# Side-chain swaps in a nanobody against a MafI family immunity protein

The target is a MafI family immunity protein from Actinomycetes, possibly a single domain of it: MDAVEYTAEIKELLEESLISTPSVAVDVRDLLVAGEFSLAFDTMCSWIYEDELPISSDFYERLVRLSEDLGSHDLITLMHELVTG

The starting nanobody, numbered sequentially like the target rather than by an antibody scheme: QVQLVESGGGLVQAGGSLRLSCAASGSISSRNEWGWYRQAPGKQRELVATIFGIGIASYADSVKGRFTISRDNAKNTVYLQMNSLKPEDTAVYYCRHLEIEGGDAEEYWGQGTQVTVSS

Structure prediction before any mutation:
């Protein structure tokens, strides 16, 4: 997956997430512009987990796929508890 | 109001180690993120490491395996252990604290501490 693909996928996940804090969204987008895709992914996922925001099973599967490239396996495993529906 | 004070910077030879500290004064919430950023002369400020209230840490690719972020909640202090330092790590290092209050984020920055790594 190249930089354009990472940017598009993480932006889509961010928009679909229940993250409602503008500063967090700005931070994630700034990291994508800087080319720090792992850090952007980790930042997004960490706030979702810390705020205990529900996610769908489809959303979770997309996180798992990205983690194969970007890491953060322990966090993604923990996030399974947030899956609803 | 939260005030952040960094310490621990200095001059060190390549391959050496430094430990930065950032202590918060005042009241902080449990929903928070600490970050260490750095800015070298003529470059944009970049995120180096983050740690969340639940203890999950993340790192920029350039520092993975060399830097470790940690926190001591009893002291409202975050640390950055920097090992195997390189001249490329030379920068002013800033502590950032982001916390959620009333559905919005409050952002606090320290004044910075200089790290200089000589070859």
């Amino acid at each position: 997956m190249d930089a354009v693909e990472y940017t598009a996928e993480i932006k889509e996940l961010l928009e679909e997430s229940l993250i409602s804090t503008p500063s967090v969204a700005v931070d994630v987008r700034d990291l994508l512009v800087a080319g720090e895709f792992s850090l952007a992914f980790d930042t997004m996922c960490s706030w979702i987990y810390e705020d205990e925001l529900p996610i769908s099973s489809d959303f979770y599967e997309r996180l798992v796929r990205l983690s194969e490239d970007l890491g953060s396996h322990d966090l993604i495993t923990l996030m399974h508890e947030l899956v609803t529906g | 109001q939260v005030q952040l004070v960094e310490s621990g910077g200095g001059l060190v030879q390549a391959g050496g180690s430094l430990r930065l500290s950032c202590a918060a004064s005042g009241s902080i919430s449990s929903r928070n993120e600490w970050g260490w950023y750095r800015q070298a002369p003529g470059k944009q400020r970049e995120l180096v490491a983050t740690i969340f209230g639940i203890g999950i840490a993340s790192y920029a690719d350039s520092v993975k395996g060399r830097f470790t972020i940690s926190r001591d909640n009893a002291k409202n202090t975050v640390y950055l252990q920097m090992n195997s330092l390189k001249p490329e790590d030379t920068a002013v290092y800033y502590c950032r604290h982001l916390e959620i209050e009333g559905g919005d984020a409050e952002e606090y920055w320290g004044q910075g501490t200089q790290v200089t790594v000589s070859s």

All structures and binding effects described here are predicted by computation, and none has been measured.

Variant 1. G53S/D104L is made on the starting nanobody, which is the first template, meaning the best design so far. The modelled interface deteriorates sharply. In the template, Gly53 in CDR2 hydrogen-bonds through its backbone to the target's Glu50, while Asp104 in CDR3 only grazes the target's Thr21, Pro22 and Ser23. The variant cannot be placed reliably on the target, so there are no new contacts to read and no way to divide the blame.

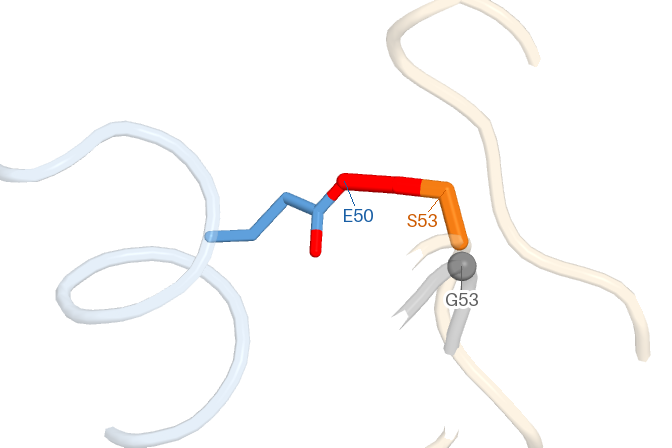
G53S beside the target's Glu50, with the old side chain gray, the new one orange and target residues blue. In every panel, a dashed line is a polar contact in that particular model; the text counts only contacts that most of the models share.

Variant 2. With R31Y, in CDR1, the modelled interface becomes far worse. The binder's Arg31 forms a salt bridge with the target's Asp51, and with tyrosine there no dependable binding arrangement emerges. A neutral ring cannot replace a charge pair, which suggests that this acidic spot favors a flexible, positive side chain.

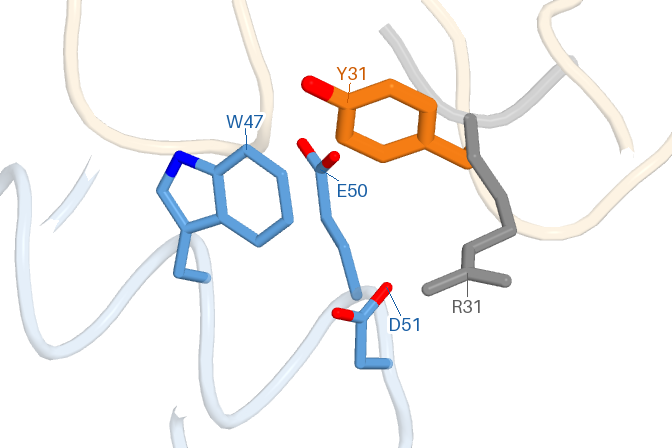
R31Y with the target's Trp47, Glu50 and Asp51.

Variant 3. Y59L leaves the modelled interface essentially unchanged. Tyrosine and leucine at this CDR2 position both just brush the target's Leu39, so there is probably little to gain or lose. The template keeps Tyr59.

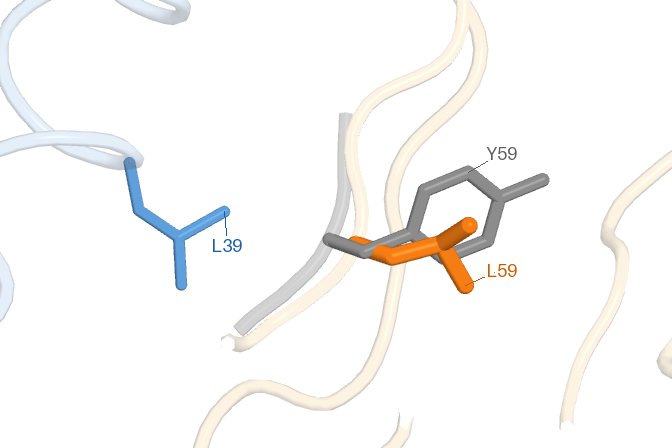
Y59L near the target's Leu39.

Variant 4. F52Y brings a steep deterioration in the modelled interface. The binder's Phe52, in CDR2, rests against Ser46, Trp47 and Glu50 on a target helix, whereas the tyrosine version finds no convincing placement. The only addition is a hydroxyl, so a reasonable inference is that the ring sits in a snug site with no room or partner for a polar tip.

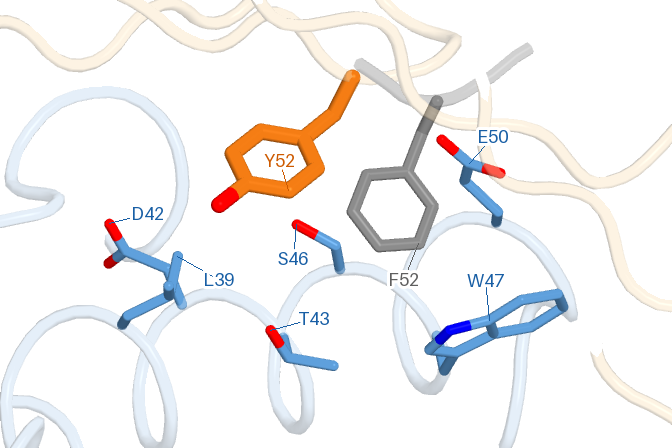
F52Y among the target's Leu39, Asp42, Thr43, Ser46, Trp47 and Glu50.

Variant 5. Under F52H/I54M, the modelled interface deteriorates badly. Histidine puts a smaller, more polar ring in place of Phe52, and methionine replaces the CDR2 isoleucine that lies against the target's Tyr49 and Glu50. The resulting complex is too uncertain to inspect. The loss fits a need for phenylalanine at 52, although the methionine may contribute.

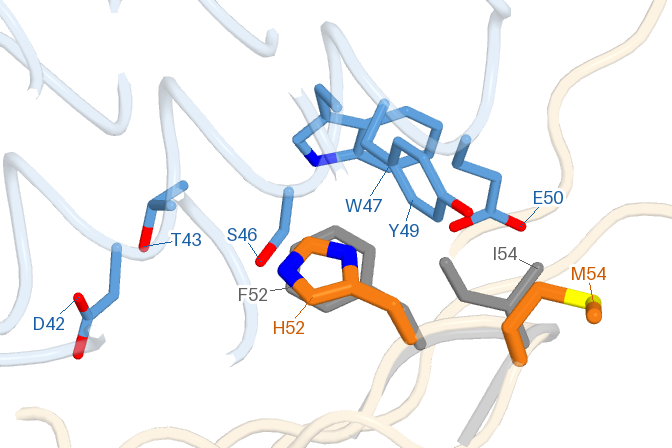
F52H/I54M laid onto the earlier design's pose, with the target's Asp42, Thr43, Ser46, Trp47, Tyr49 and Glu50.

Variant 6. F52L/L98H makes the modelled interface worse. The binder's Phe52 and Leu98, the latter in CDR3, both touch the target's Trp47, and the variant has no trustworthy pose. Leucine keeps position 52 hydrophobic but gives up the flat ring, while histidine makes 98 more polar. Either could loosen the fit around the tryptophan.

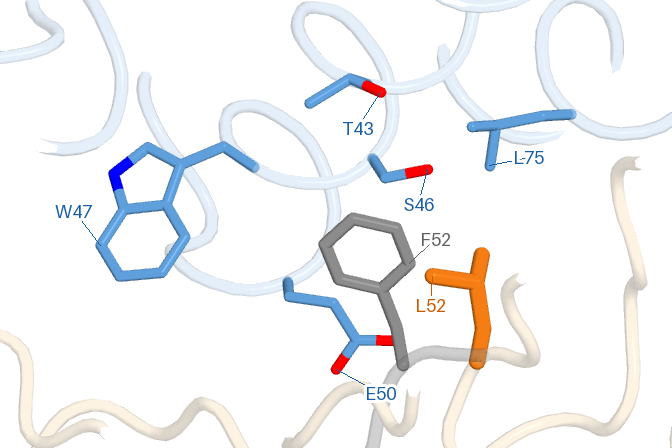
F52L with the target's Thr43, Ser46, Trp47, Glu50 and Leu75.

Variant 7. After E33P, in CDR1, the modelled interface deteriorates severely. The binder's Glu33 sits near the like charge of the target's Asp27, but it also lies against the target's Trp47 and hydrogen-bonds to it. Proline removes the repulsion, yet leaves the binding geometry unresolved. Losing the side-chain hydrogen bond and constraining the backbone probably cost more than the charge relief is worth.

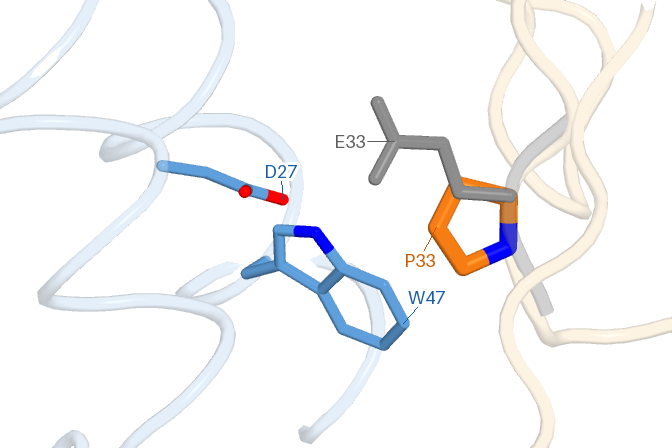
E33P laid onto the earlier design's pose, with the target's Asp27 and Trp47.

Variant 8. G53K makes no real difference to the modelled interface. Lys53 keeps the backbone hydrogen bond to the target's Glu50, which needs no particular side chain. Elsewhere, the binder's Asn32 loses its own backbone bond to Glu50, and framework Glu46 is no longer close to the like-charged Glu36 of the target. These changes may offset each other, and the swap is not kept.

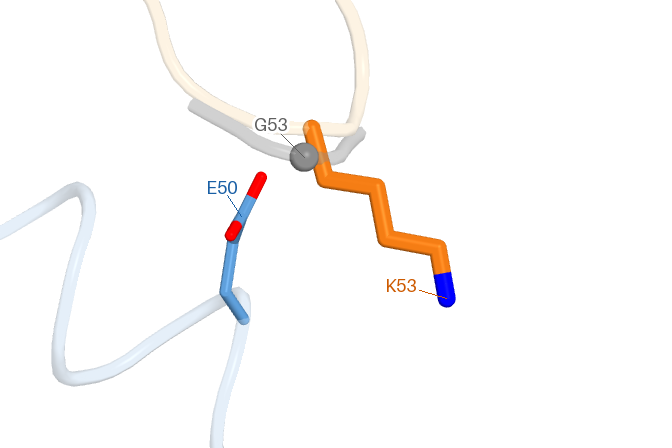
G53K beside the target's Glu50.

Variant 9. F52D/R96Y is followed by a large deterioration in the modelled interface. Aspartate replaces the Phe52 ring with a negative charge near the target's Glu50, and tyrosine removes the salt bridge from Arg96, in CDR3, to the target's Asp27. No credible complex results. Both swaps look chemically unfavorable, but their effects cannot be separated.

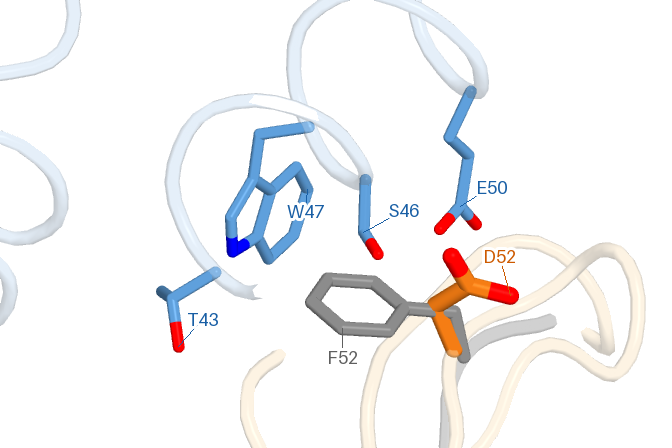
F52D laid onto the earlier design's pose, with the target's Thr43, Ser46, Trp47 and Glu50.

Variant 10. With D104Y, the modelled interface deteriorates. The binder's Asp104 only skims the target from Thr21 to Ser23, yet the tyrosine variant cannot be positioned with confidence. Such faint contacts do not explain the loss.

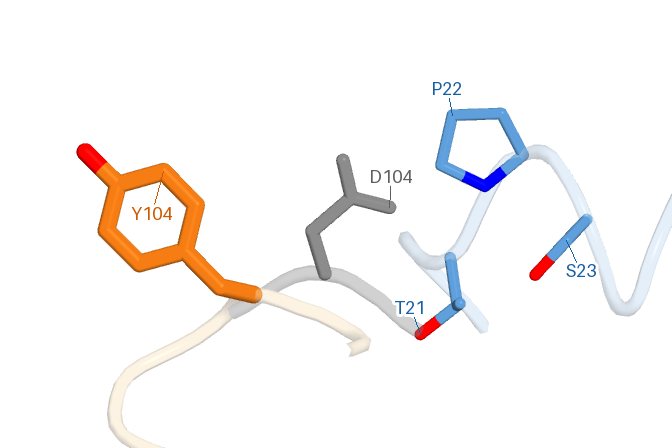
D104Y near the target's Thr21, Pro22 and Ser23.

Variant 11. R96Q/D104S leaves the modelled interface much worse. Glutamine can hydrogen-bond but lacks the charge that pairs the binder's Arg96 with the target's Asp27, and the variant's placement is uncertain. The lost salt bridge is a tempting explanation. However, a swap at 104 has just hurt on its own, so the serine cannot be cleared.

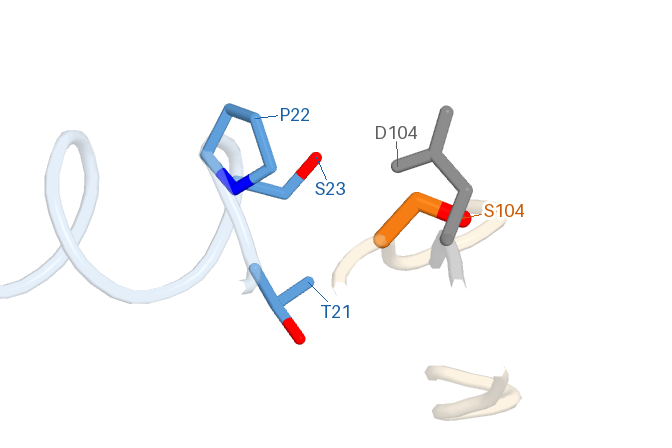
D104S laid onto the earlier design's pose, with the target's Thr21, Pro22 and Ser23.

Variant 12. With I54F/D104I, the modelled interface holds about level. Phe54 retains the isoleucine's contacts with the target's Tyr49 and Glu50, reaches its Ser46 and Leu75, and adds a backbone hydrogen bond to Glu50. Meanwhile the binder's Phe52 loses touch with Glu50, and Ile104 makes no lasting contact. Aspartate at 104 is evidently not indispensable, and extra contacts need not bring a net gain. The template stays.

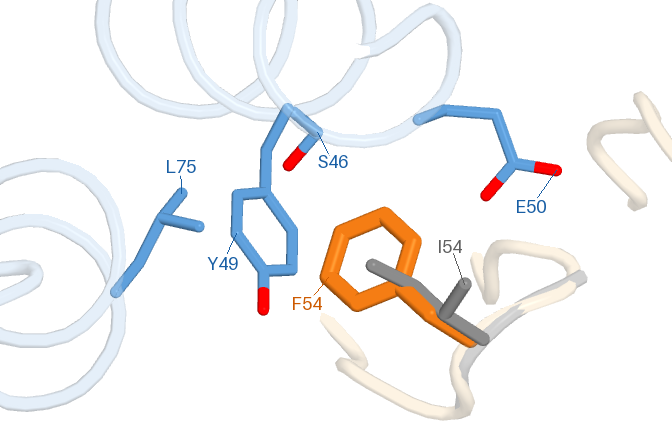
I54F with the target's Ser46, Tyr49, Glu50 and Leu75.

Variant 13. R31K/L98F improves the modelled interface. Lys31 preserves the salt bridge to the target's Asp51 and also nestles against that residue. Where Leu98 touched only the target's Trp47, Phe98 reaches its Ser23 and Val24 as well. The broader ring plausibly fills space beside the tryptophan, though the credit belongs to the pair. This variant becomes the template.

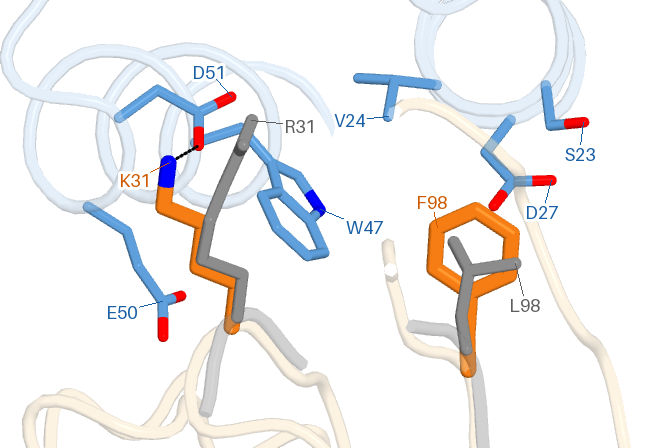
R31K/L98F with the target's Ser23, Val24, Asp27, Trp47, Glu50 and Asp51.

Variant 14. On introducing E33R, the modelled interface deteriorates. Arginine removes the like-charge pairing with the target's Asp27, lies against its Trp47 and Glu50, and hydrogen-bonds to the Trp47 backbone. But the nanobody shifts. Its Tyr37 and Glu107 gain hydrogen bonds to the target's Asp27 and Ser23, respectively, while it loses the Lys31 salt bridge to Asp51, the Asn32 backbone bond to Glu50 and the Phe52 contact with Thr43. Together with the proline result, this suggests that Glu33 helps hold the binder in register despite its charge. The template keeps it.

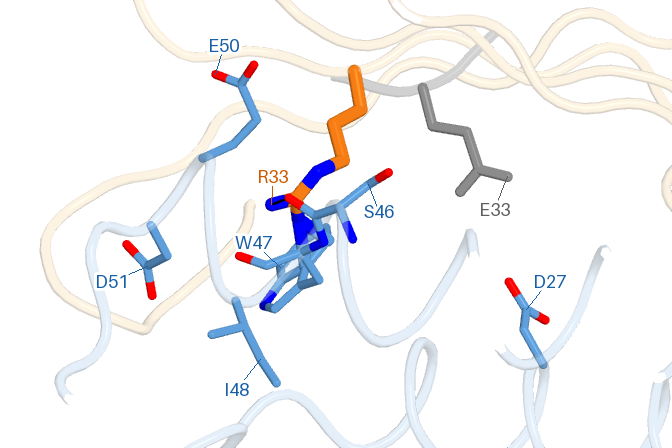
E33R with the target's Asp27, Ser46, Trp47, Ile48, Glu50 and Asp51.

Variant 15. K31Y/F52D sends the modelled interface into a steep decline. The binder gives up both the Lys31 salt bridge to the target's Asp51 and the Phe52 ring that covers the target's Thr43, Ser46 and Trp47. No reliable pose remains. This agrees with earlier losses at both positions, without showing which matters more.

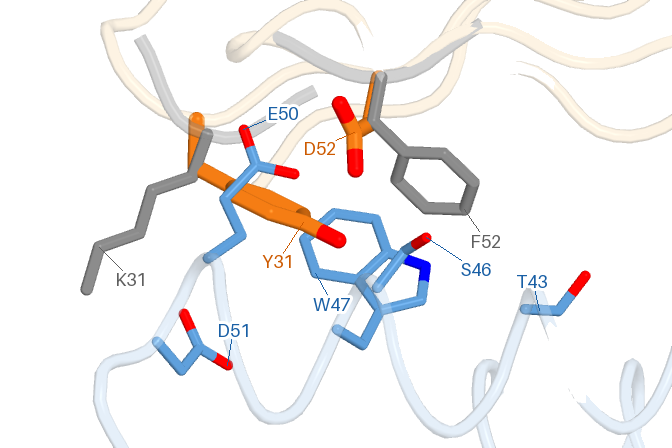
K31Y/F52D laid onto the earlier design's pose, with the target's Thr43, Ser46, Trp47, Glu50 and Asp51.

Variant 16. With I56N/I100N, the modelled interface improves. In CDR2, position 56 trades a hydrophobic contact with the target's Leu75 for a hydrogen bond to its Ser46. In CDR3, Asn100 stays against the target's Thr21 and Trp47, as isoleucine did, and adds hydrogen bonds to Thr21 and Asp51. The binder's Ile54 loses contact with the target's Glu50. Asparagine is close to isoleucine in size, and its amide may satisfy polar groups that a hydrocarbon can only cover. Neither swap is tested alone, and both enter the template.

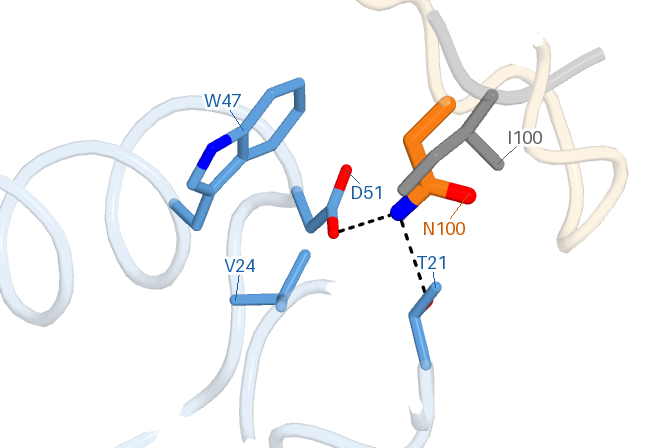
I100N with the target's Thr21, Val24, Trp47 and Asp51.

Variant 17. G53R leaves the modelled interface about where it was. Arg53 leans on the target's Glu50 and forms a salt bridge with it, in place of glycine's backbone hydrogen bond. The binder's Glu46 also ceases to be near the target's Glu36. As with lysine, positive charge at 53 brings no net benefit, perhaps because the new bond merely replaces an old one. Gly53 stays.

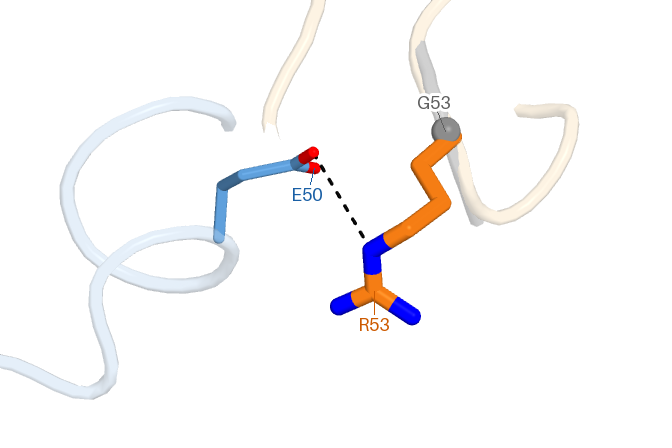
G53R beside the target's Glu50.

Variant 18. N32Y, in CDR1, yields an improvement in the modelled interface. In the current template, Asn32 makes only glancing contact with the target's Trp47 and Glu50. Tyr32 settles against both and against Asp51, hydrogen-bonding to Asp51 and, through the backbone, to Glu50. The binder's Lys31 gains a hydrogen bond to the target's Glu50 backbone, and Asn56 gains one to Asp42. Binder Ser58 and Asn100 lose their bonds to the target's Asp42 and Thr21, respectively, and binder Glu46 no longer sits close to the target's Glu36. Tyrosine likely suits this underused spot because it offers both a broad ring and a hydrogen-bond donor. The swap joins the template.

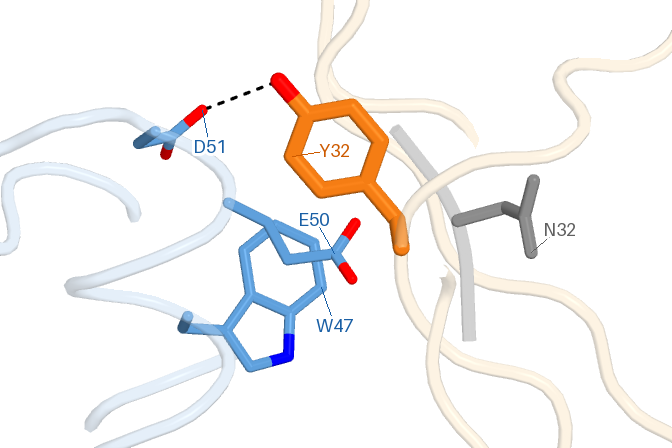
N32Y with the target's Trp47, Glu50 and Asp51.

Variant 19. With N56Y/N100S, the modelled interface deteriorates greatly. Tyr56 contacts the target's Asp42, Ser72 and Leu75 and hydrogen-bonds to Ser72, but forfeits asparagine's bonds to Asp42 and Ser46. Ser100 still touches the target's Trp47, but bonds to Thr21 instead of Asp51. The binder's Ser58 regains its bond to Asp42, while its Glu33 and Ile54 lose close packing with the target's Trp47 and Leu75, respectively. The new hydrogen bonds seem poor substitutes for the old, and the bulky ring may displace its neighbor Ile54, though neither swap is isolated. Both are dropped.

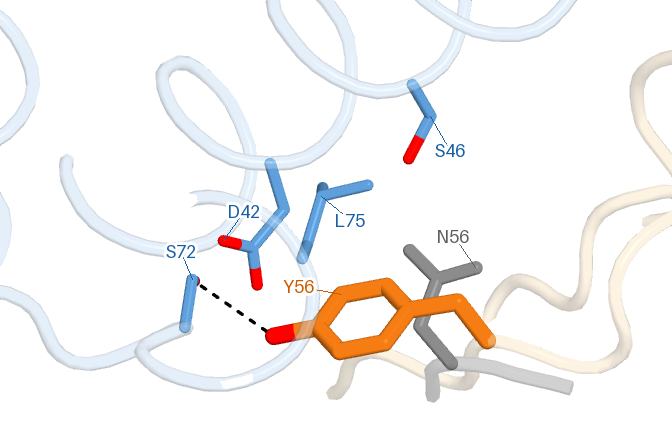
N56Y with the target's Asp42, Ser46, Ser72 and Leu75.

The best design overall is variant 18, which carries R31K/N32Y/I56N/L98F/I100N. Its modelled interface is confidently predicted and far better than that of the starting nanobody.

Its sequence is: QVQLVESGGGLVQAGGSLRLSCAASGSISSKYEWGWYRQAPGKQRELVATIFGIGNASYADSVKGRFTISRDNAKNTVYLQMNSLKPEDTAVYYCRHFENEGGDAEEYWGQGTQVTVSS

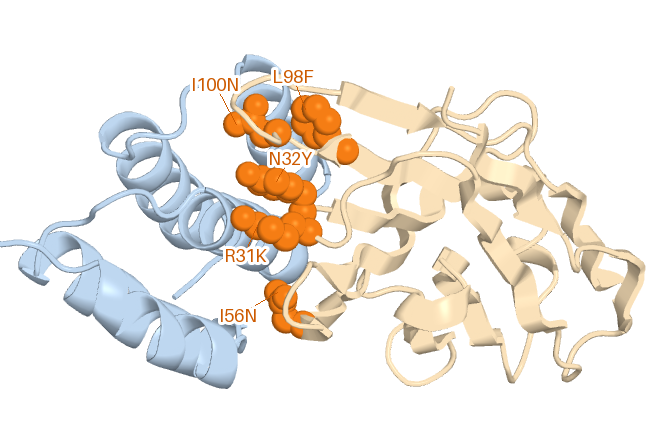
The whole final complex, with the target pale blue, the binder pale orange and side chains that differ from the start as orange spheres.

The predictions favor a binder that surrounds the target's Trp47 and pairs with the acidic residues nearby. Binder Tyr32, Glu33, Phe52, Phe98 and Asn100 all touch that tryptophan. Position 52 appears to need phenylalanine, since even an added hydroxyl is costly. Tyrosine at 32 is the one gain traced to a single swap, and phenylalanine at 98, adopted together with Lys31, extends coverage to the target's Ser23 and Val24.

Around this center, the predictions favor lysine or arginine at binder position 31, near the target's Glu50 and Asp51, although in the final model Lys31 bonds to the Glu50 backbone. Arg96 pairs with the target's Asp27 and is worth keeping, though it was never swapped alone. Asparagines at 56 and 100 are favored as a pair, the first bonding to the target's Asp42 and Ser46 and the second to Asp51. Hydrophobic support comes from binder Ile54, against the target's Tyr49 and Leu75, and from the untested framework Leu47, against its Leu31 and Leu39.

The predictions argue against replacing Phe52, putting tyrosine at 31 or 104, combining Tyr56 with Ser100, or changing Glu33 to proline or arginine. Positive charge at 53 and leucine at 59 offer no predicted gain. Even on this acidic surface, an added positive charge is not enough in itself, and the favored side chains are those that fit while preserving the contacts around Trp47.